Q: A bulky tryptophan sits on a helix of the target, the flagellum-specific ATP synthase from Escherichia. Which sequences do we start from?

Target: MTALISEQHYARVRTFKQLLSSFQRNRDLVSVGAYAKGSDPMLDKAIALWPQLEGYLQQGIFERADWEASLQGLERIFPTVS

Antibody Fv: VH: QVQLVQSGAEVKKPGESVKVSCKASGYNITFLGIHWVRQAPGQGLEWMGWIDPDNGKTQYNEKFKGRVTITADKSTSTAYMELSSLRSEDTAVYYCARQLQGLDYWGQGTTVTVSS VL: DIQMTQSPSSLSASVGDRVTITCKASQNVKDQLAWYQQKPGKAPKLLISSADTLHSGVPSRFSGSGSGTDFTLTISSLQPEDFATYFCQQSRSKLTTFGQGTKVEIK

Structure prediction before any mutation:
């Protein structure tokens, strides 16, 4: 149980980091409004989830190393893990 | 939660400058660009320029011929727009707005009145 | 510069009517077009981005369509709170531009 929960948590953390990285690499296009929807599936997903990702970052939950709170926060963003 | 709060109304004389502030809260201002848009009484929306608050990169509408300067201070989460050599036709409401998929959050607007 | 022309400049309609507003770009803007609603004395509010993507919290009676140079905002059943001015905006180029606006009045 604990090992499975940890693996799901790490998978969610990995997904979160991938989406954030995609957004950060393309901030210039997004910031000016020049990004064309459909051009990059990862960026499309990051933009669609941006309110939730932004809320998570604003709360600082990820940086506090509180496993239980971090797990619950990421579960709300990513209810299913691939 | 995301909120852009602008400085109060200003009354100016021709030839003076005005500097309007836009304080962002509820998100990290360095993630998204801030645009400035004005609206003269009874008129449409006019784009003035934008800034990337992370690196200070800007772009301006040529109409203003170097009269506009947009800056940001990421330590105070505040963007600024300064318009110099004011004319009576610069009387307008000035808005700041955040860009994601369009301008999703707007400040409340700052009325600038230029009268002799 | 990409010029955005809205049509009509104003209209009057009754509650329950289907209302359409068009926006034409002078150049191909693909789907990089947004629609805003503005009520007197208020900041604009985002309705539609990317030509057809409804912004969070916007009623489903609003919809957008089109690509390239011709775009339409539709209100399927006009409500009293929809009395406002509507603007389109292209963001294909870094020198973004707005249409001149369409004022919708309820009879």
């Amino acid at each position: 149980m604990t090992a499975l929960i940890s693996e799901q948590h790490y998978a969610r953390v990995r997904t979160f980091k991938q989406l954030l990285s995609s957004f950060q690499r393309n901030r210039d296009l997004v910031s000016v409004g020049a990004y064309a929807k459909g051009s990059d599936p990862m960026l499309d997903k990051a933009i669609a989830l941006w309110p939730q990702l932004e809320g998570y970052l604003q709360q600082g939950i990820f940086e506090r190393a509180d496993w239980e709170a971090s797990l619950q926060g990421l579960e709300r963003i990513f209810p299913t893990v691939s | 939660q995301v909120q852009l709060v602008q400085s109060g109304a200003e009354v100016k004389k021709p030839g003076e400058s005005v500097k309007v502030s836009c304080k962002a809260s509820g998100y990290n201002i360095t993630f998204l660009g801030i645009h400035w848009v004005r609206q003269a009484p009874g008129q449409g929306l006019e784009w003035m320029g934008w800034i990337d608050p992370d690196n200070g990169k800007t772009q301006y509408n040529e109409k203003f011929k170097g009269r506009v300067t947009i800056t940001a201070d990421k330590s105070t989460s505040t963007a600024y727009m300064e318009l110099s050599s004011l004319r009576s036709e610069d009387t307008a409401v000035y808005y700041c707005a955040r860009q994601l998929q369009g301008l999703d959050y707007w400040g409340q607007g700052t009325t600038v009145t230029v009268s002799s | 510069d990409i010029q955005m022309t809205q049509s009509p400049s104003s209209l009057s309609a009754s509650v329950g009517d289907r209302v359409t507003i068009t926006c034409k770009a002078s150049q191909n803007v693909k789907d990089q077009l947004a629609w805003y609603q503005q009520k007197p004395g208020k900041a604009p509010k985002l309705l539609i981005s990317s030509a057809d993507t409804l912004h969070s919290g916007v009623p489903s009676r609003f919809s957008g369509s089109g690509s390239g140079t011709d775009f339409t905002l539709t209100i399927s059943s006009l409500q009293p709170e929809d009395f406002a001015t509507y603007f389109c905006q292209q963001s294909r180029s870094k020198l973004t531009t707005f249409g001149q606006g369409t004022k919708v009045e309820i009879k």

A: That tryptophan is W50. Antibody residues carry H: or L:, target residues have no prefix, and each chain is numbered sequentially. Every structure and binding outcome here is a prediction, with no measurement behind it.

Q: The first step is R to A at position H:98, in CDR-H3, where arginine forms a salt bridge with E54. Is binding diminished?

A: Yes, predicted binding drops sharply. No reliable pose emerges, plausibly because alanine leaves E54 without its charged partner.

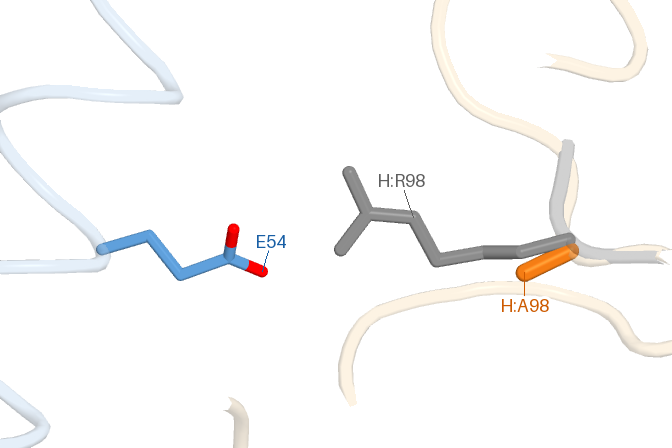
R to A at H:98 near E54, overlaid on the earlier pose, with the old side chain gray, the new orange and target residues blue. Only one of the repeated predictions is pictured each time, with dashes for its possible hydrogen bonds; the text follows the consensus of the predictions, so the two can differ.

Q: H:L32, in CDR-H1, rests against F23. How does L to I at position H:32 compare with the incumbent, the best design so far?

A: It falls far short in predicted affinity, with no dependable pose. Isoleucine branches nearer the backbone, which may fit poorly here.

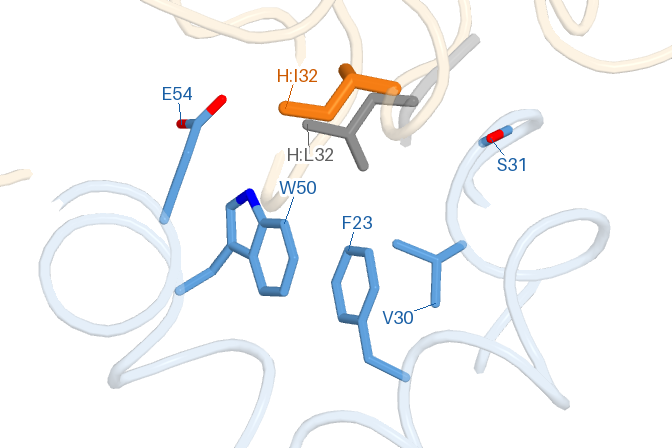
L to I at H:32, with F23, S31 and W50.

Q: H:L100, in CDR-H3, nestles against F23, I47 and W50. Could L to I at position H:100 boost binding?

A: No, predicted binding stays about level, so leucine remains. Isoleucine keeps those contacts and adds V30, while L:Q32 gains contact with A34. This greasy patch seems to accept either shape.

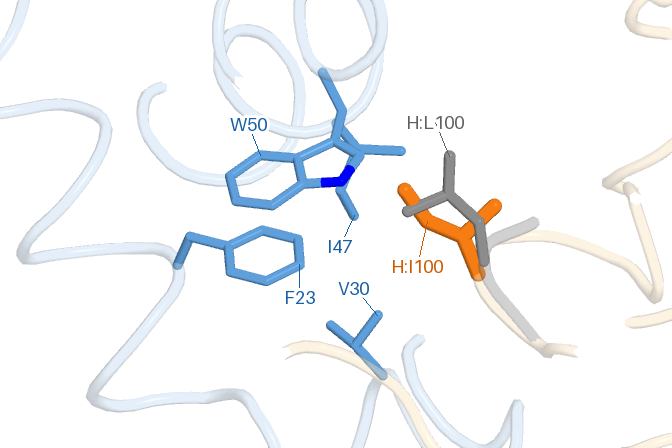
L to I at H:100, with F23, V30, I47 and W50.

Q: H:F31 lies against W50 and L57. Does F to E at position H:31 diminish binding?

A: Yes, it is predicted to, and the pose becomes uncertain. A carboxylate probably suits neither these hydrophobic partners nor nearby E54.

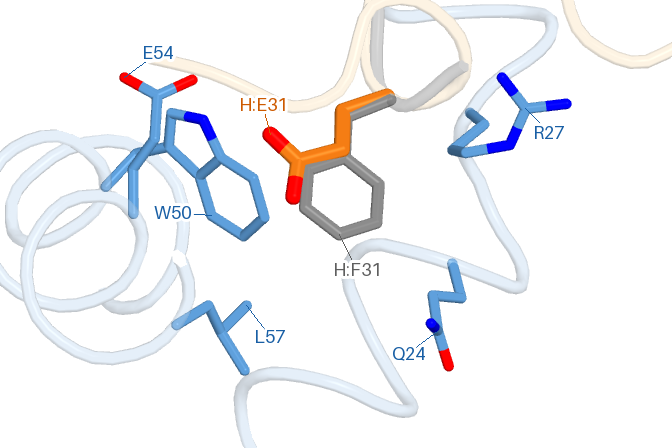
F to E at H:31, overlaid on the earlier pose, with W50, E54 and L57.

Q: H:G33 hydrogen-bonds to S31 through its backbone. How does G to D at position H:33 compare?

A: It falls far below the incumbent in predicted affinity. No pose is trustworthy, but repulsion from nearby D28 is a reasonable guess.

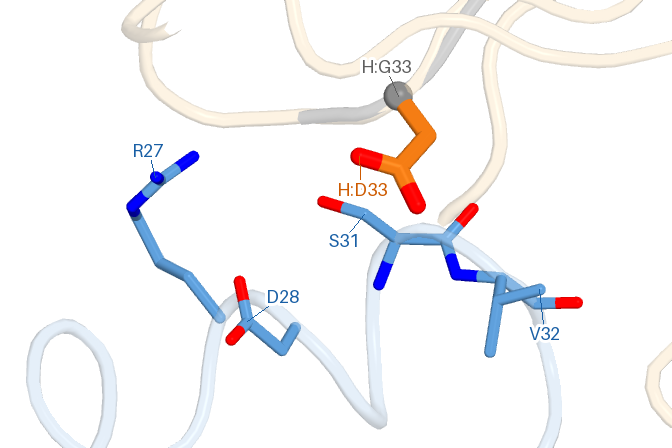
G to D at H:33, overlaid on the earlier pose, with D28, S31 and V32.

Q: H:D54, in CDR-H2, makes a salt bridge with R27. Could D to L at position H:54 boost binding?

A: Yes, predicted binding improves, making this the incumbent. Leucine lies against R27, whose long side chain offers a nonpolar surface. With H:D52 also available to pair with the arginine, a second acid may be worth less than packing.

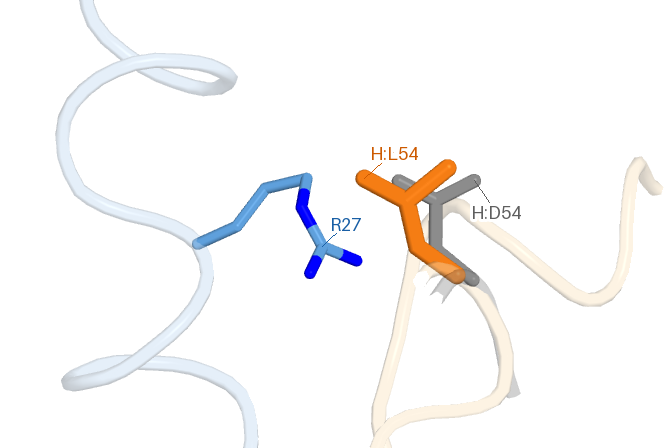
D to L at H:54, with R27.

Q: Back at the glycine, with its backbone bond to S31, does G to Y at position H:33 diminish binding?

A: No, predicted binding is enhanced, and tyrosine joins the incumbent. It keeps the backbone bond, hydrogen-bonds to D28 and covers D28, S31 and V32. H:H35 loses contact with V32, and L:Q32 gives up a bond to G33 while touching Y35. There is evidently room here, so aspartate's problem is more likely charge than size.

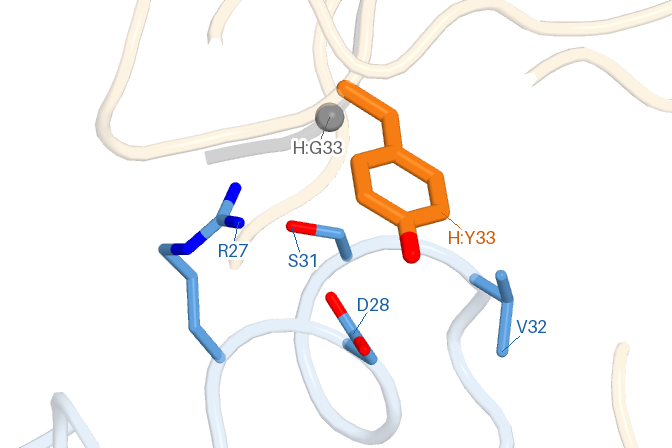
G to Y at H:33, with D28, S31 and V32.

Q: H:L100 still touches F23, I47 and W50. How does L to I at position H:100 compare in this background?

A: It outperforms the incumbent in predicted affinity and is kept. Isoleucine has the same partners, but neighboring H:Q101 gains hydrogen bonds to the backbones of V30 and Y35, plus contact with G33. The benefit may come from repositioning the loop, and it appears only with the two earlier replacements in place.

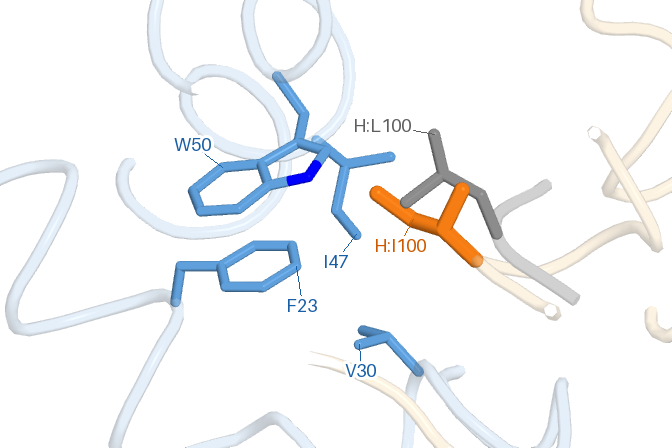
L to I at H:100, with F23, V30, I47 and W50.

Q: H:F31 touches W50 and L57, and its backbone now bonds to R27. Could F to Y at position H:31 boost binding?

A: No, computed binding is about level, so phenylalanine stays. Tyrosine keeps W50 and L57 and reaches E54, but lacks the bond to R27. The ring is probably what matters.

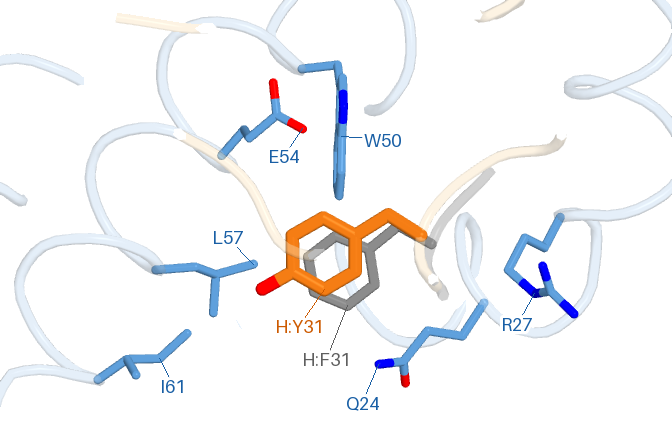
F to Y at H:31, with R27, W50, E54 and L57.

Q: H:L32 now contacts both F23 and S31. Is binding diminished by L to I at position H:32 in this incumbent?

A: Yes, greatly, in the prediction. Isoleucine touches only F23, while H:Y27 loses E54, H:T30 loses its bond to R27 and H:F31 loses L57. The altered branching seems to unsettle much of CDR-H1.

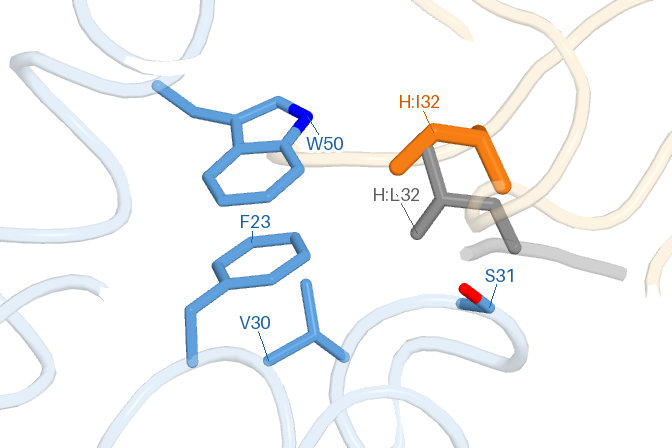
L to I at H:32, with F23, V30, S31 and W50.

Q: H:Y27 leans on E54, and its backbone bonds to Q58. How does Y to T at position H:27 compare?

A: It falls short in predicted affinity. Threonine touches and hydrogen-bonds to E54, which H:F31 also reaches, but the Q58 bond disappears. H:I100 loses F23, and H:Q101 loses V30 and G33. The larger ring may help seat both loops.

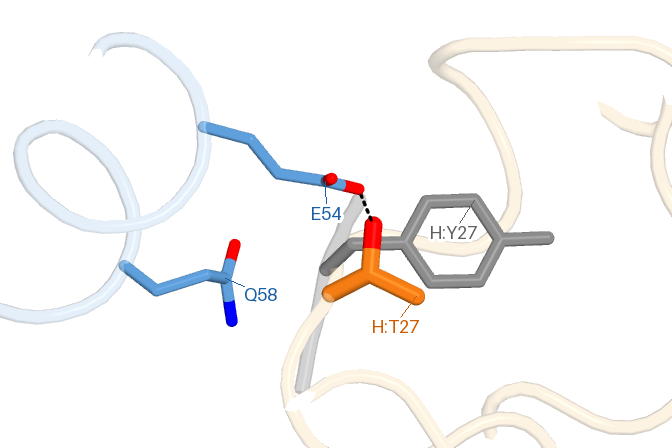
Y to T at H:27, with E54 and Q58.

Q: H:R98 retains its salt bridge with E54. Could R to H at position H:98 boost binding?

A: No, it is predicted to reduce binding greatly. Histidine makes no lasting target contact, H:L32 loses S31, and H:Q99 loses S31 and V32. Shorter and mostly uncharged, it apparently cannot supply the salt bridge any more than alanine can.

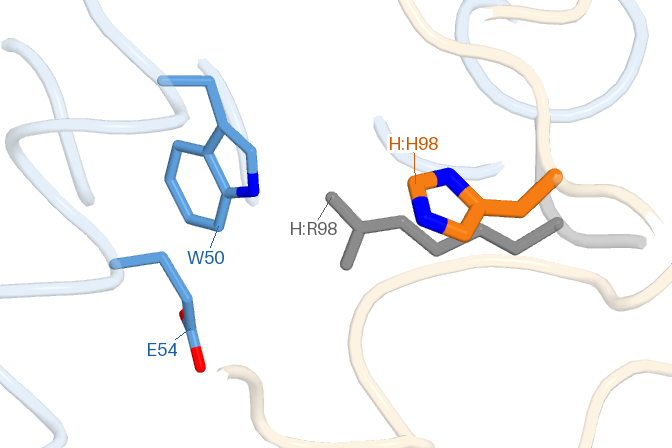
R to H at H:98, with W50 and E54.

Q: Does Y to R at position H:27, replacing the tyrosine that contacts E54 and Q58, diminish binding?

A: Yes, predicted binding is diminished. Arginine touches Q58 and keeps the backbone bond, but makes no salt bridge with E54. L:Q32 regains its bond to G33, while H:Q99 loses S31 and V32, and H:I100 loses I47. As with threonine, losing the ring seems to shift CDR-H3.

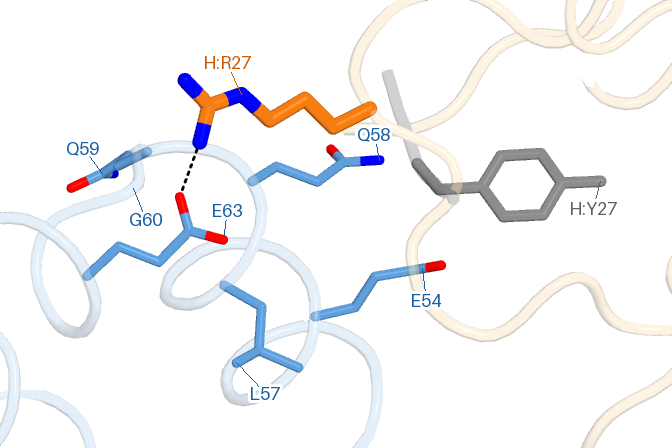
Y to R at H:27, with E54 and Q58.

Q: H:T30 bonds to R27 through its backbone. How does T to V at position H:30 compare?

A: It falls far short in predicted affinity, without a credible pose. The contacts do not explain this, since valine offers the same backbone. Threonine's hydroxyl might help shape the loop.

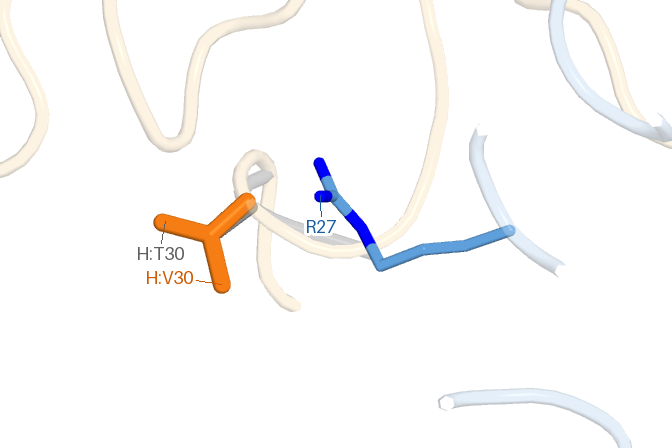
T to V at H:30, overlaid on the earlier pose, with R27.

Q: Could L to W at position H:32, where leucine meets F23 and S31, boost binding?

A: No, modelled binding falls steeply. Tryptophan reaches F23, R27, V30 and W50, but H:I100 loses F23 and I47. The big ring probably crowds it out. Together with isoleucine's result, this suggests a space closely fitted to leucine.

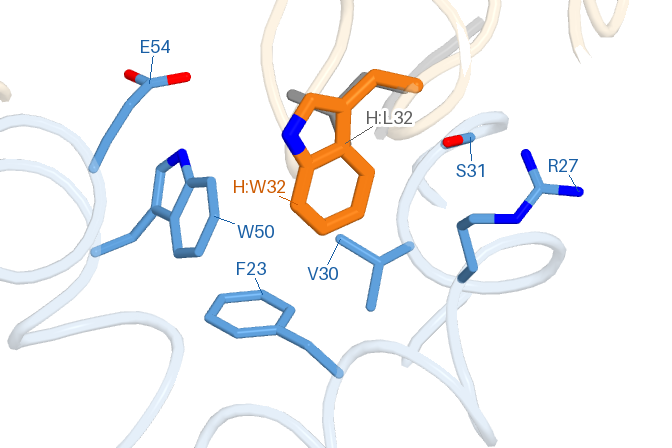
L to W at H:32, with F23, R27, V30 and W50.

Q: Which design is best overall?

A: The one combining D to L at H:54, G to Y at H:33 and L to I at H:100. Its predicted binding is far better than the starting design's, with moderate confidence in the interface.

Its sequence: VH: QVQLVQSGAEVKKPGESVKVSCKASGYNITFLYIHWVRQAPGQGLEWMGWIDPLNGKTQYNEKFKGRVTITADKSTSTAYMELSSLRSEDTAVYYCARQIQGLDYWGQGTTVTVSS VL: DIQMTQSPSSLSASVGDRVTITCKASQNVKDQLAWYQQKPGKAPKLLISSADTLHSGVPSRFSGSGSGTDFTLTISSLQPEDFATYFCQQSRSKLTTFGQGTKVEIK

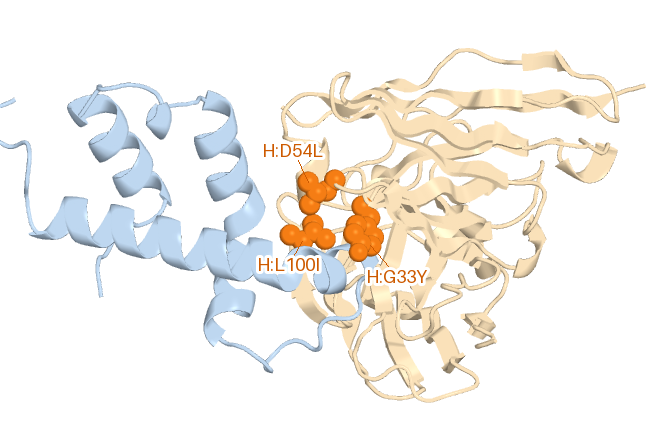
The whole final complex, target pale blue and binder pale orange, with side chains that differ from the start as orange spheres.

Q: What does this target want from a binder?

A: The predictions favor a hydrophobic center covering F23, I47, W50 and L57, with leucine at H:32, an aromatic ring at H:31 and, in the final background, isoleucine at H:100. Around it, they favor arginine at H:98 and tyrosine at H:27 facing E54, tyrosine at H:33 facing D28, and threonine at H:30, leucine at H:54 and the unvaried H:D52 around R27. The light chain, also unvaried, contacts the loop from G33 to K37.

They disfavor acids at H:31 and H:33, losing the E54 salt bridge or the H:30 hydroxyl, and changing the shape at H:32. Extra contacts at one position are a poor guide when its neighbors lose theirs.